# A Helical Minibinder Against a Rhizobium Polyketide Cyclase/Dehydrase

A tryptophan, offering both a broad aromatic face and a hydrogen-bond donor, stood out at the binding site of the target, a polyketide cyclase/dehydrase from Rhizobium. Facing it was a minibinder of 66 residues.

Target sequence: MTYEASATSTIDLLAPPQQVFAFLDDPSVIGAHMERPTLMMLGGTMEYEVDEGKGETVGSIIRMRGRFLGNRLFVEEIVTEREPPWRKSWQTLGRPKLLVIDSYHMDFAIKPISEGSRVVVKIQYSYSRSPLGSWLGSLPARAYAKWCVSKMTSEAGNHFAQSRRIGD

Starting binder: GFEDLSEDAKFVYILAAHIAKYFIYHGQYEKLEQLIKIVESMGYNSKEHKDLLREYKEPVEAHKGQ

Here is the predicted structure of the unmutated complex.
């Protein structure tokens, strides 16, 4: 699959790669943080379900359904690569029905640094071909993609900062 | 300024502005009003969001006055 655009976000965390991977590997962190909050912020709804792999094995499928201003939304994601504690990838299956983007591939990569871990989150995506998406153009899609990767890194930053305040 | 806004606030502003223009172009003023109410309910207090809401309330009110 060839994608039309990409966005990245990077964060350094005071946590070892294994802990960082465990947090990011949770499909409720990946799927719900990326898809559900965006739709819910704009008055939409999003429900999701996982298969027997729970989003934690290659081939595991995560399915999401929602509504926004009378439009039905649907996406299926499949985990395509998982190599603890270093990286994980997932991408859309079939024809997603989303508001501002079409198909996408997301991944995160973790590398150790002198004090903790460096995480890079990346999304590669295509612009929506629906009448609304085509009319909206590239700027809302680019804003969404940057929001997705930035939200993922900021949620990790918040989680490990909270863990230091509470558990350390 | 706009660049100082949170990523959530930036995304909501950009998306709402573009969808609002779509609704105006297609004469869908009831949907425009729904969008405005949704954005208002999110509670962003930036100048940018306030200006956006003011700008798009005008066409809604003008349509209701017909």
């Amino acid at each position: 699959m060839t994608y039309e655009a990409s966005a990245t976000s990077t964060i350094d965390l005071l946590a070892p790669p294994q802990q960082v991977f465990a947090f990011l590997d949770d499909p409720s962190v990946i799927g719900a943080h990326m898809e559900r909050p965006t739709l819910m912020m704009l008055g939409g709804t999003m429900e999701y379900e996982v298969d027997e792999g729970k989003g934690e094995t290659v081939g595991s499928i995560i399915r999401m359904r929602g509504r926004f201003l009378g439009n039905r939304l649907f996406v299926e994601e499949i985990v395509t690569e998982r190599e603890p504690p270093w990286r994980k990838s997932w991408q859309t299956l079939g024809r997603p029905k989303l508001l501002v983007i079409d198909s996408y591939h997301m991944d995160f990569a973790i590398k150790p640094i002198s004090e903790g871990s460096r995480v890079v989150v990346k999304i590669q995506y295509s612009y929506s071909r629906s009448p609304l998406g085509s009319w909206l153009g590239s700027l809302p899609a680019r804003a969404y993609a940057k929001w997705c990767v930035s939200k993922m890194t900021s949620e990790a930053g918040n989680h490990f900062a909270q863990s230091r305040r509470i558990g350390d | 300024g706009f660049e100082d806004l949170s990523e959530d606030a930036k995304f909501v502003y950009i998306l709402a502005a573009h969808i609002a223009k779509y609704f105006i172009y297609h004469g869908q003023y009831e949907k425009l009003e729904q969008l405005i109410k949704i954005v208002e309910s999110m509670g962003y207090n930036s100048k940018e969001h306030k200006d956006l809401l003011r700008e798009y309330k005008e066409p809604v009110e003008a349509h209701k006055g017909q």

That tryptophan, target Trp147, belonged to a largely nonpolar helical surface that also carried Trp135, Leu136, Pro140 and Ala143, while neighboring loops supplied Leu42, Phe68 and Leu69. The binder's first helix lay along this surface, and its second reached the Leu42 loop.

All structures and binding outcomes described here were computed, not measured. Each variant carried a single replacement and was compared with the template, meaning the best design up to that point.

## 1. Ile38 to Phe

With Ile38 to Phe in place, predicted binding rose. In the binder's second helix, phenylalanine rested against target Leu42 and Gly43 just as isoleucine had, while binder His18 lost contact with target Leu139. Since the partners of position 38 were unchanged, the broader, flatter ring may simply have covered the loop better. This variant became the template.

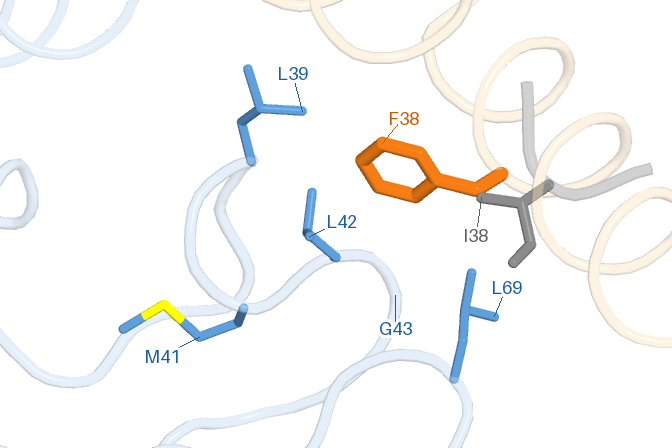
Ile38 to Phe, with the old side chain in gray, the new one in orange and target residues, including Met41, Leu42 and Gly43, in blue. Throughout, dashed lines are the polar contacts of just the one model drawn; the description keeps to bonds found in a majority of the models.

## 2. His18 to Leu

In simulations of the complex, the His18 to Leu variant bound far less favorably than the template. The histidine, in the first helix, had lain against target Leu136 and Pro140, but the variant could not be placed reliably on the target. Those neighbors would ordinarily welcome leucine, so histidine's flat shape or hydrogen-bonding ability probably mattered. His18 was retained.

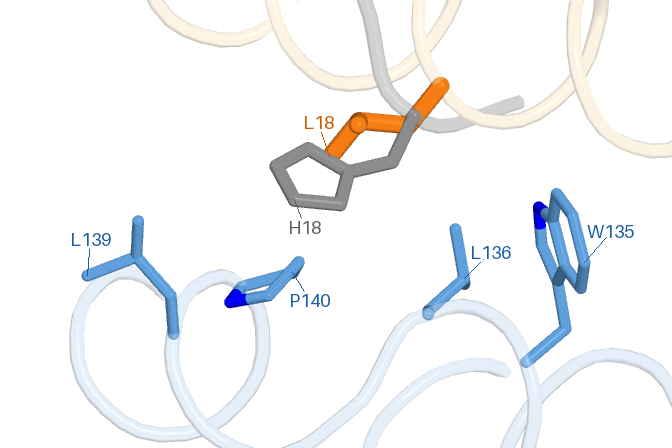
His18 to Leu beside target Trp135, Leu136, Leu139 and Pro140.

## 3. Ile14 to Ser

Ile14 to Ser was computed to be strongly unfavorable for binding. From the first helix, isoleucine had covered target Leu139, Pro140 and Ala143, and without it no trustworthy arrangement of the complex emerged. A small, polar serine was presumably a poor match for this nonpolar patch. The template kept Ile14.

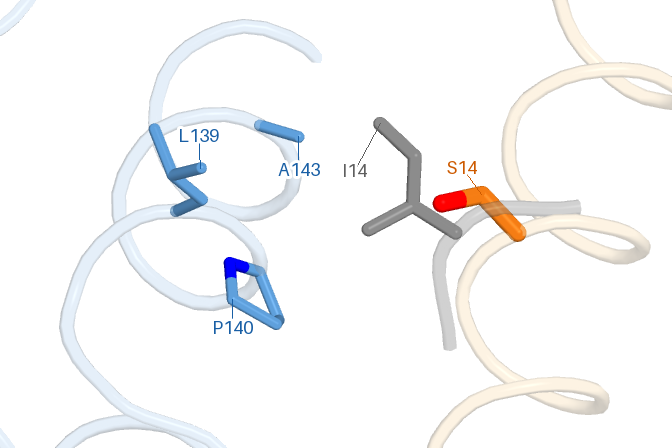
Ile14 to Ser with target Leu139, Pro140 and Ala143.

## 4. Lys31 to Thr

Lys31 to Thr appeared highly detrimental to modelled binding. Either residue in this second-helix position only grazed target Leu69, and binder His18 regained contact with target Leu139, so the contacts did not explain the loss. Threonine, branched at its beta carbon, may have suited the helix less well. The replacement was dropped.

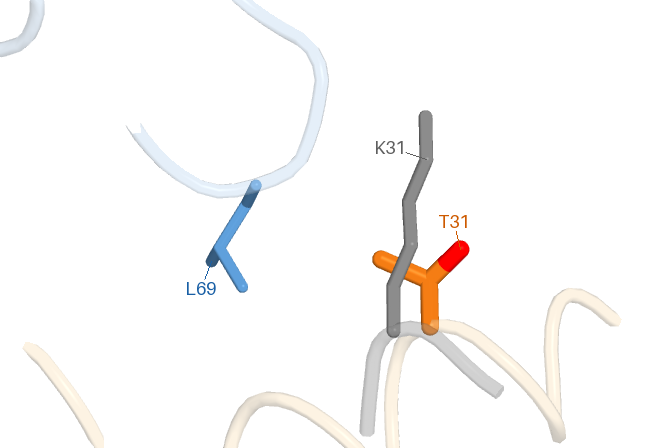
Lys31 to Thr near target Leu69.

## 5. Phe11 to Met

Phe11 to Met was predicted to roughly preserve the template's affinity. Methionine kept this first-helix position in touch with target Ala143, Tyr144 and Trp147, and exchanged target Leu39 for Met41. Elsewhere, binder Leu15 reached target Val100 and binder Ile19 reached target Leu132, whereas binder Glu7 left target Ser150 and binder Ile14 left target Leu139 and Ala143. A flexible nonpolar chain evidently could stand in for the ring, with gains and losses perhaps cancelling. Phe11 stayed.

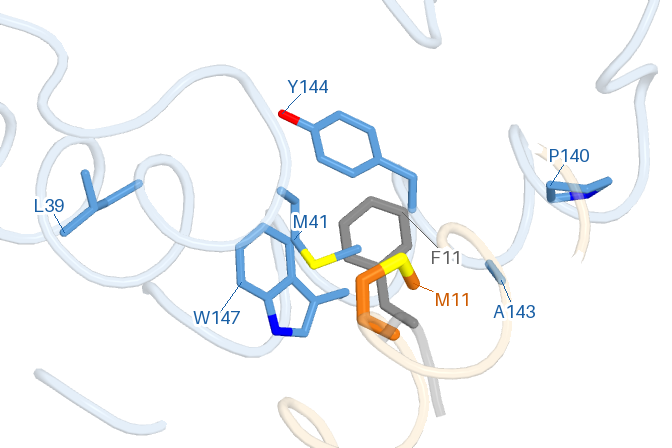
Phe11 to Met among target Leu39, Met41, Ala143, Tyr144 and Trp147.

## 6. Asp8 to Tyr

Benchmarked against the template, the Asp8 to Tyr variant ranked far lower for predicted binding. Early in the first helix, aspartate had leaned on target Trp147, hydrogen-bonded to it and formed a salt bridge with target Lys151. With tyrosine, the binder's position became uncertain. Loss of the charge was a plausible cause, possibly compounded by the ring's bulk. The template was unchanged.

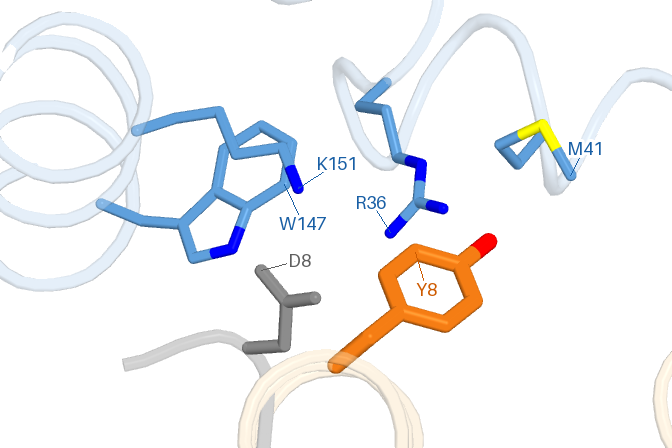
Asp8 to Tyr with target Arg36, Met41, Trp147 and Lys151.

## 7. Glu7 to Val

With Glu7 to Val in place, predicted binding fell sharply. The first-helix glutamate had rested against target Ser150, whereas the variant yielded no dependable model of the complex. This polar edge of the site, flanked by target Lys146 and Lys151, probably suited a long acidic side chain better than a short nonpolar one. Glu7 was kept.

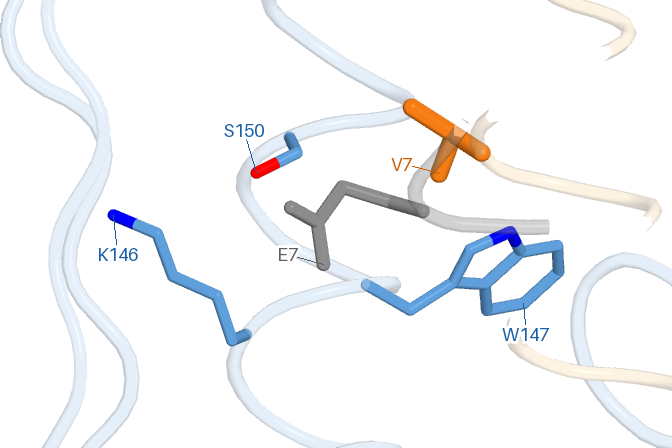
Glu7 to Val beside target Lys146, Trp147 and Ser150.

## 8. Lys21 to Ile

In simulations, the Lys21 to Ile variant bound much less favorably than the template. Both residues merely brushed target Trp135 from the first helix, leaving no explanation in the contacts. Lysine may have served the binder itself, as a helix-friendly residue comfortable in water. It remained in place.

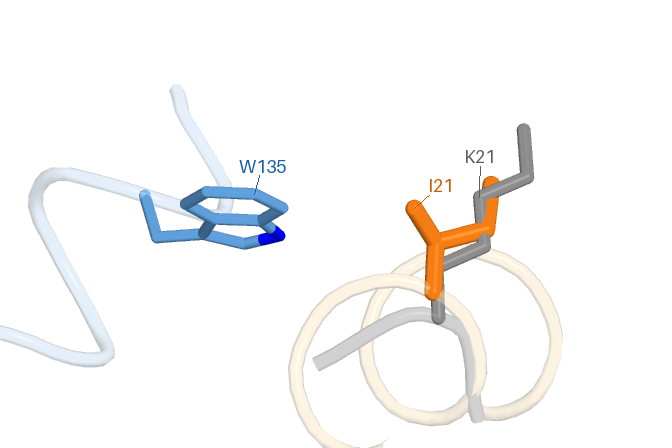
Lys21 to Ile near target Trp135.

## 9. Asp8 to Glu

Asp8 to Glu was computed to be favorable for binding. Glutamate still lay against target Trp147 but gave up the hydrogen bond, and its salt bridge went to target Arg36 instead of Lys151. Binder Glu7 also gained contact with target Lys146, and binder Leu15 with target Leu136, while binder Ile14 lost target Ala143. The extra methylene may have let the helix settle more comfortably without sacrificing the charge. Glu8 joined Phe38 in the template.

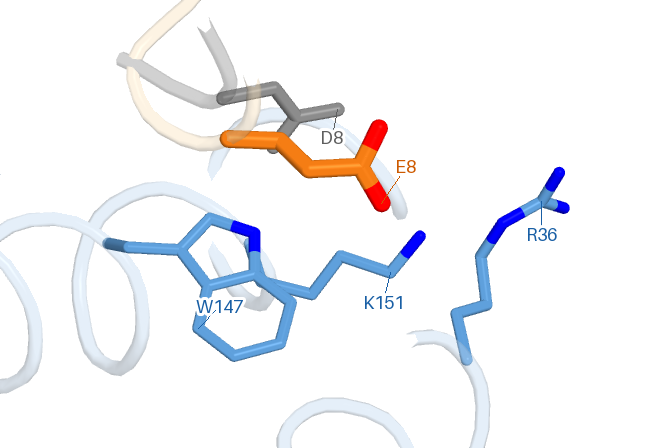
Asp8 to Glu with target Arg36, Trp147 and Lys151.

## 10. Gln34 to Val

Gln34 to Val appeared severely detrimental to modelled binding. Glutamine, in the second helix, had scarcely reached target Leu69. Valine settled against it, and binder Ile19 gained contact with target Phe68. These added contacts could not account for the decline, which may instead have reflected valine's weaker preference for helices. The replacement was not carried forward.

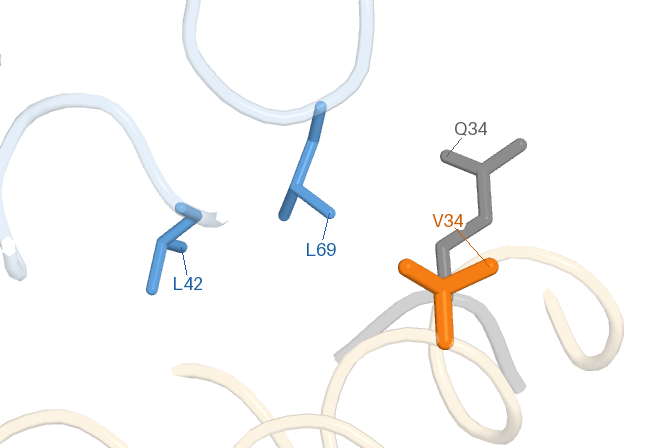
Gln34 to Val beside target Leu42 and Leu69.

## 11. Ile19 to Leu

Compared with the template, Ile19 to Leu was predicted to enhance affinity. Isoleucine had contacted target Leu136 from the first helix, and leucine held that contact while also reaching target Phe68. The two are isomers, so the benefit probably came from shape: branching farther from the backbone let the side chain bridge a target helix and a loop. Leu19 entered the template alongside Glu8 and Phe38.

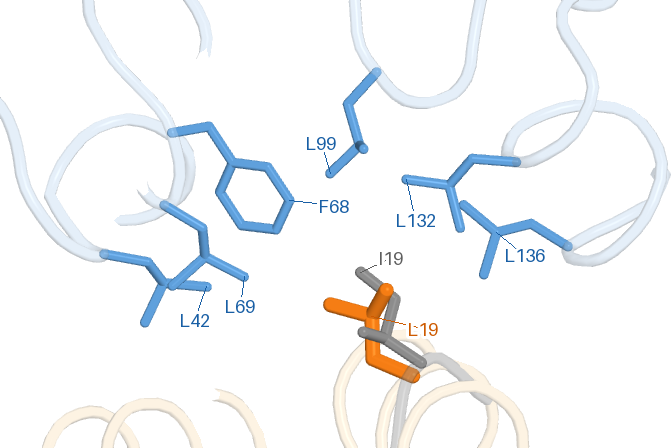
Ile19 to Leu among target residues including Phe68, Leu69, Leu132 and Leu136.

## 12. Glu8 to Pro

Measured against the template by computation alone, the Glu8 to Pro variant ranked far lower for binding. In this template, Glu8 lay against target Trp147 without a steady salt bridge, and proline kept the same contact. The cause therefore seemed to lie elsewhere, perhaps in the missing charge or in proline's constraint on the helical backbone. Glu8 was retained.

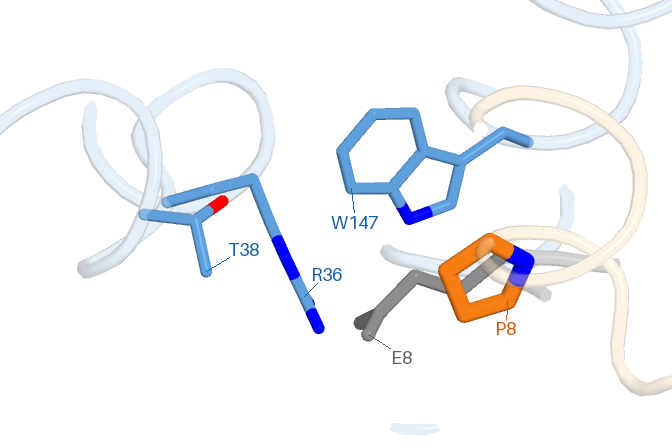
Glu8 to Pro with target Arg36, Thr38 and Trp147.

## 13. Glu8 to Val

With Glu8 to Val in place, predicted binding dropped steeply. Glutamate's contact with target Trp147 gave way to a complex with no well-defined arrangement. Tyrosine, proline and valine differed greatly in shape, yet all removed the carboxylate and all fared badly. This suggested that negative charge near target Arg36 and Lys151 mattered even without a persistent salt bridge. The template stood.

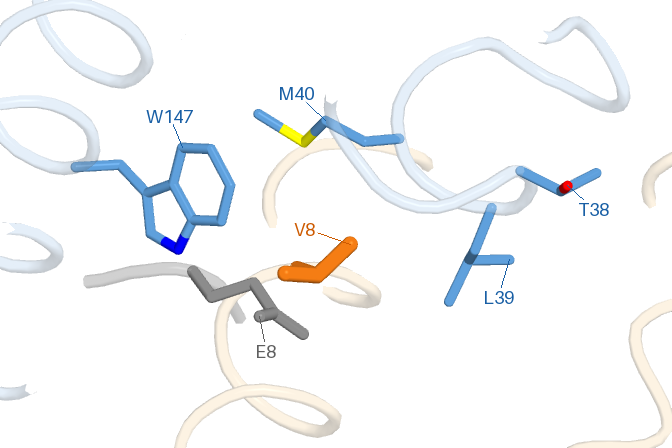
Glu8 to Val beside target Thr38, Leu39, Met40 and Trp147.

## 14. His26 to Tyr

His26 to Tyr appeared essentially inconsequential for modelled binding. At the end of the first helix, tyrosine lay against target Trp135, which histidine had only skimmed. However, a backbone hydrogen bond between binder His18 and that tryptophan disappeared, possibly offsetting the new contact. His26 stayed.

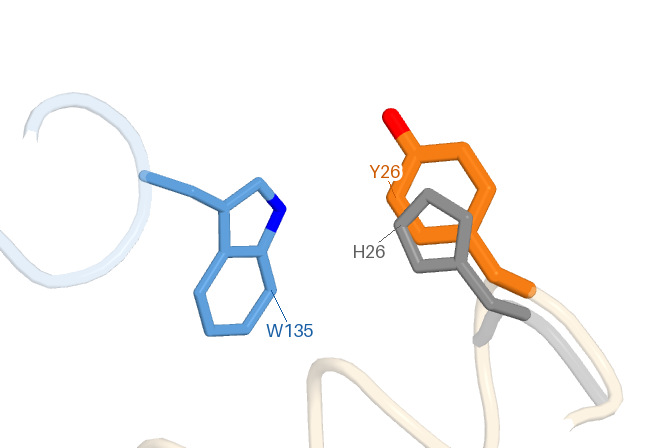
His26 to Tyr near target Trp135.

## 15. Tyr29 to Phe

Tyr29 to Phe was predicted to leave affinity about level with the template's. Neither residue made lasting contact with the target from this second-helix position, so removing the hydroxyl presumably changed little at the interface. The template kept Tyr29.

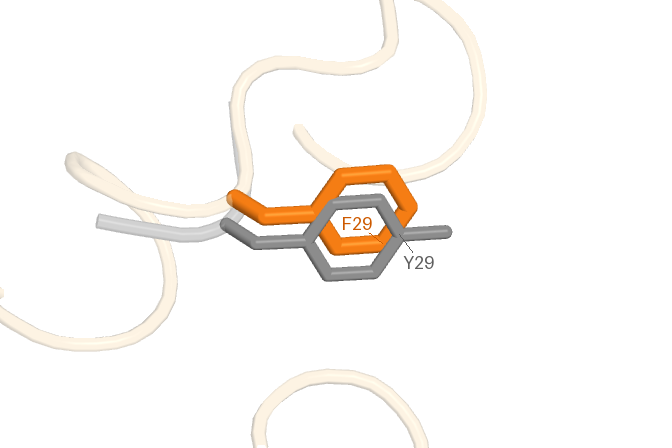
Tyr29 to Phe, with no target residue close enough to be drawn.

## 16. Val12 to Ser

Benchmarked against the template, the Val12 to Ser variant ranked lower for predicted binding. Neither side chain steadily touched the target, although the backbone hydrogen bond between binder His18 and target Trp135 was lost. That bond had also vanished with His26 to Tyr at no net cost, so it was an uncertain explanation. Valine may have helped support the first helix through nonpolar packing, and it was retained.

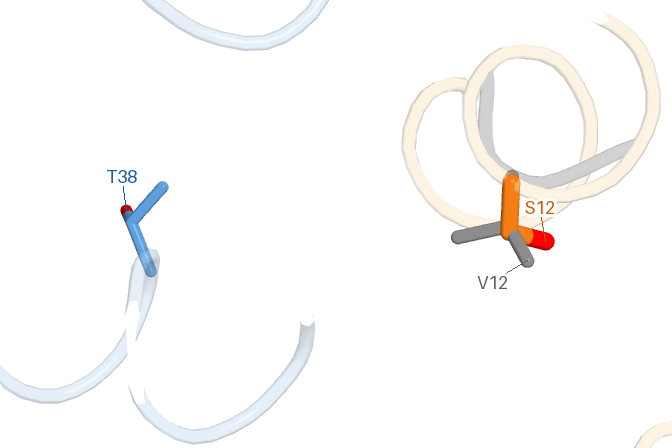
Val12 to Ser near target Thr38.

## The resulting design and the target's preferences

The best design combined Asp8 to Glu, Ile19 to Leu and Ile38 to Phe. It ranked far above the starting binder for predicted binding, and its interface was modelled with confidence.

Final binder: GFEDLSEEAKFVYILAAHLAKYFIYHGQYEKLEQLIKFVESMGYNSKEHKDLLREYKEPVEAHKGQ

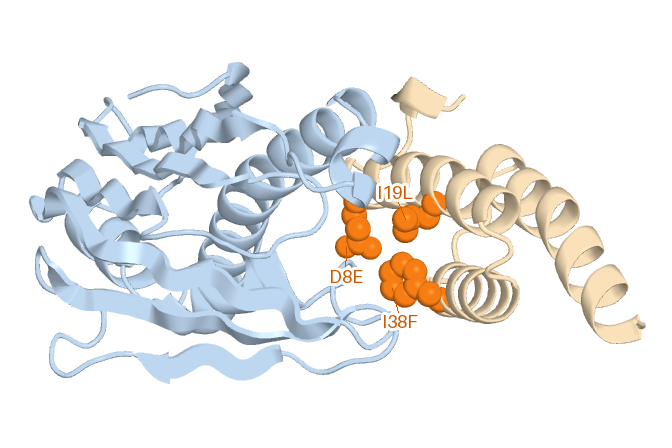
The whole final complex, with the target in pale blue, the binder in pale orange and the side chains that differ from the start as orange spheres.

The predictions favored a first helix with an acidic beginning and a mostly nonpolar face. Binder Glu7 met target Lys146, Trp147 and Ser150, and position 8, also against Trp147, did best with glutamate, followed by aspartate. Position 11 accepted phenylalanine or methionine against target Ala143, Tyr144 and Trp147. Binder Ile14 covered target Leu139 and Pro140, while binder His18 engaged target Trp135, Leu136 and Pro140.

Toward the loops, the predictions preferred leucine at binder position 19, between target Phe68 and Leu136, and phenylalanine at position 38, over target Leu42. Binder Leu15, Tyr22, Phe23 and Tyr25 completed the interface, although their alternatives went untested.

The predictions argued against removing the acid at position 7 or 8, placing serine at 12 or 14, or exchanging His18 for leucine. They also disfavored the beta-branched replacements of binder Lys21, Lys31 and Gln34, although those residues hardly met the target. Overall, they favored well-fitted nonpolar side chains at the center, acids beside the target's basic edge, and long polar side chains at the binder's margins.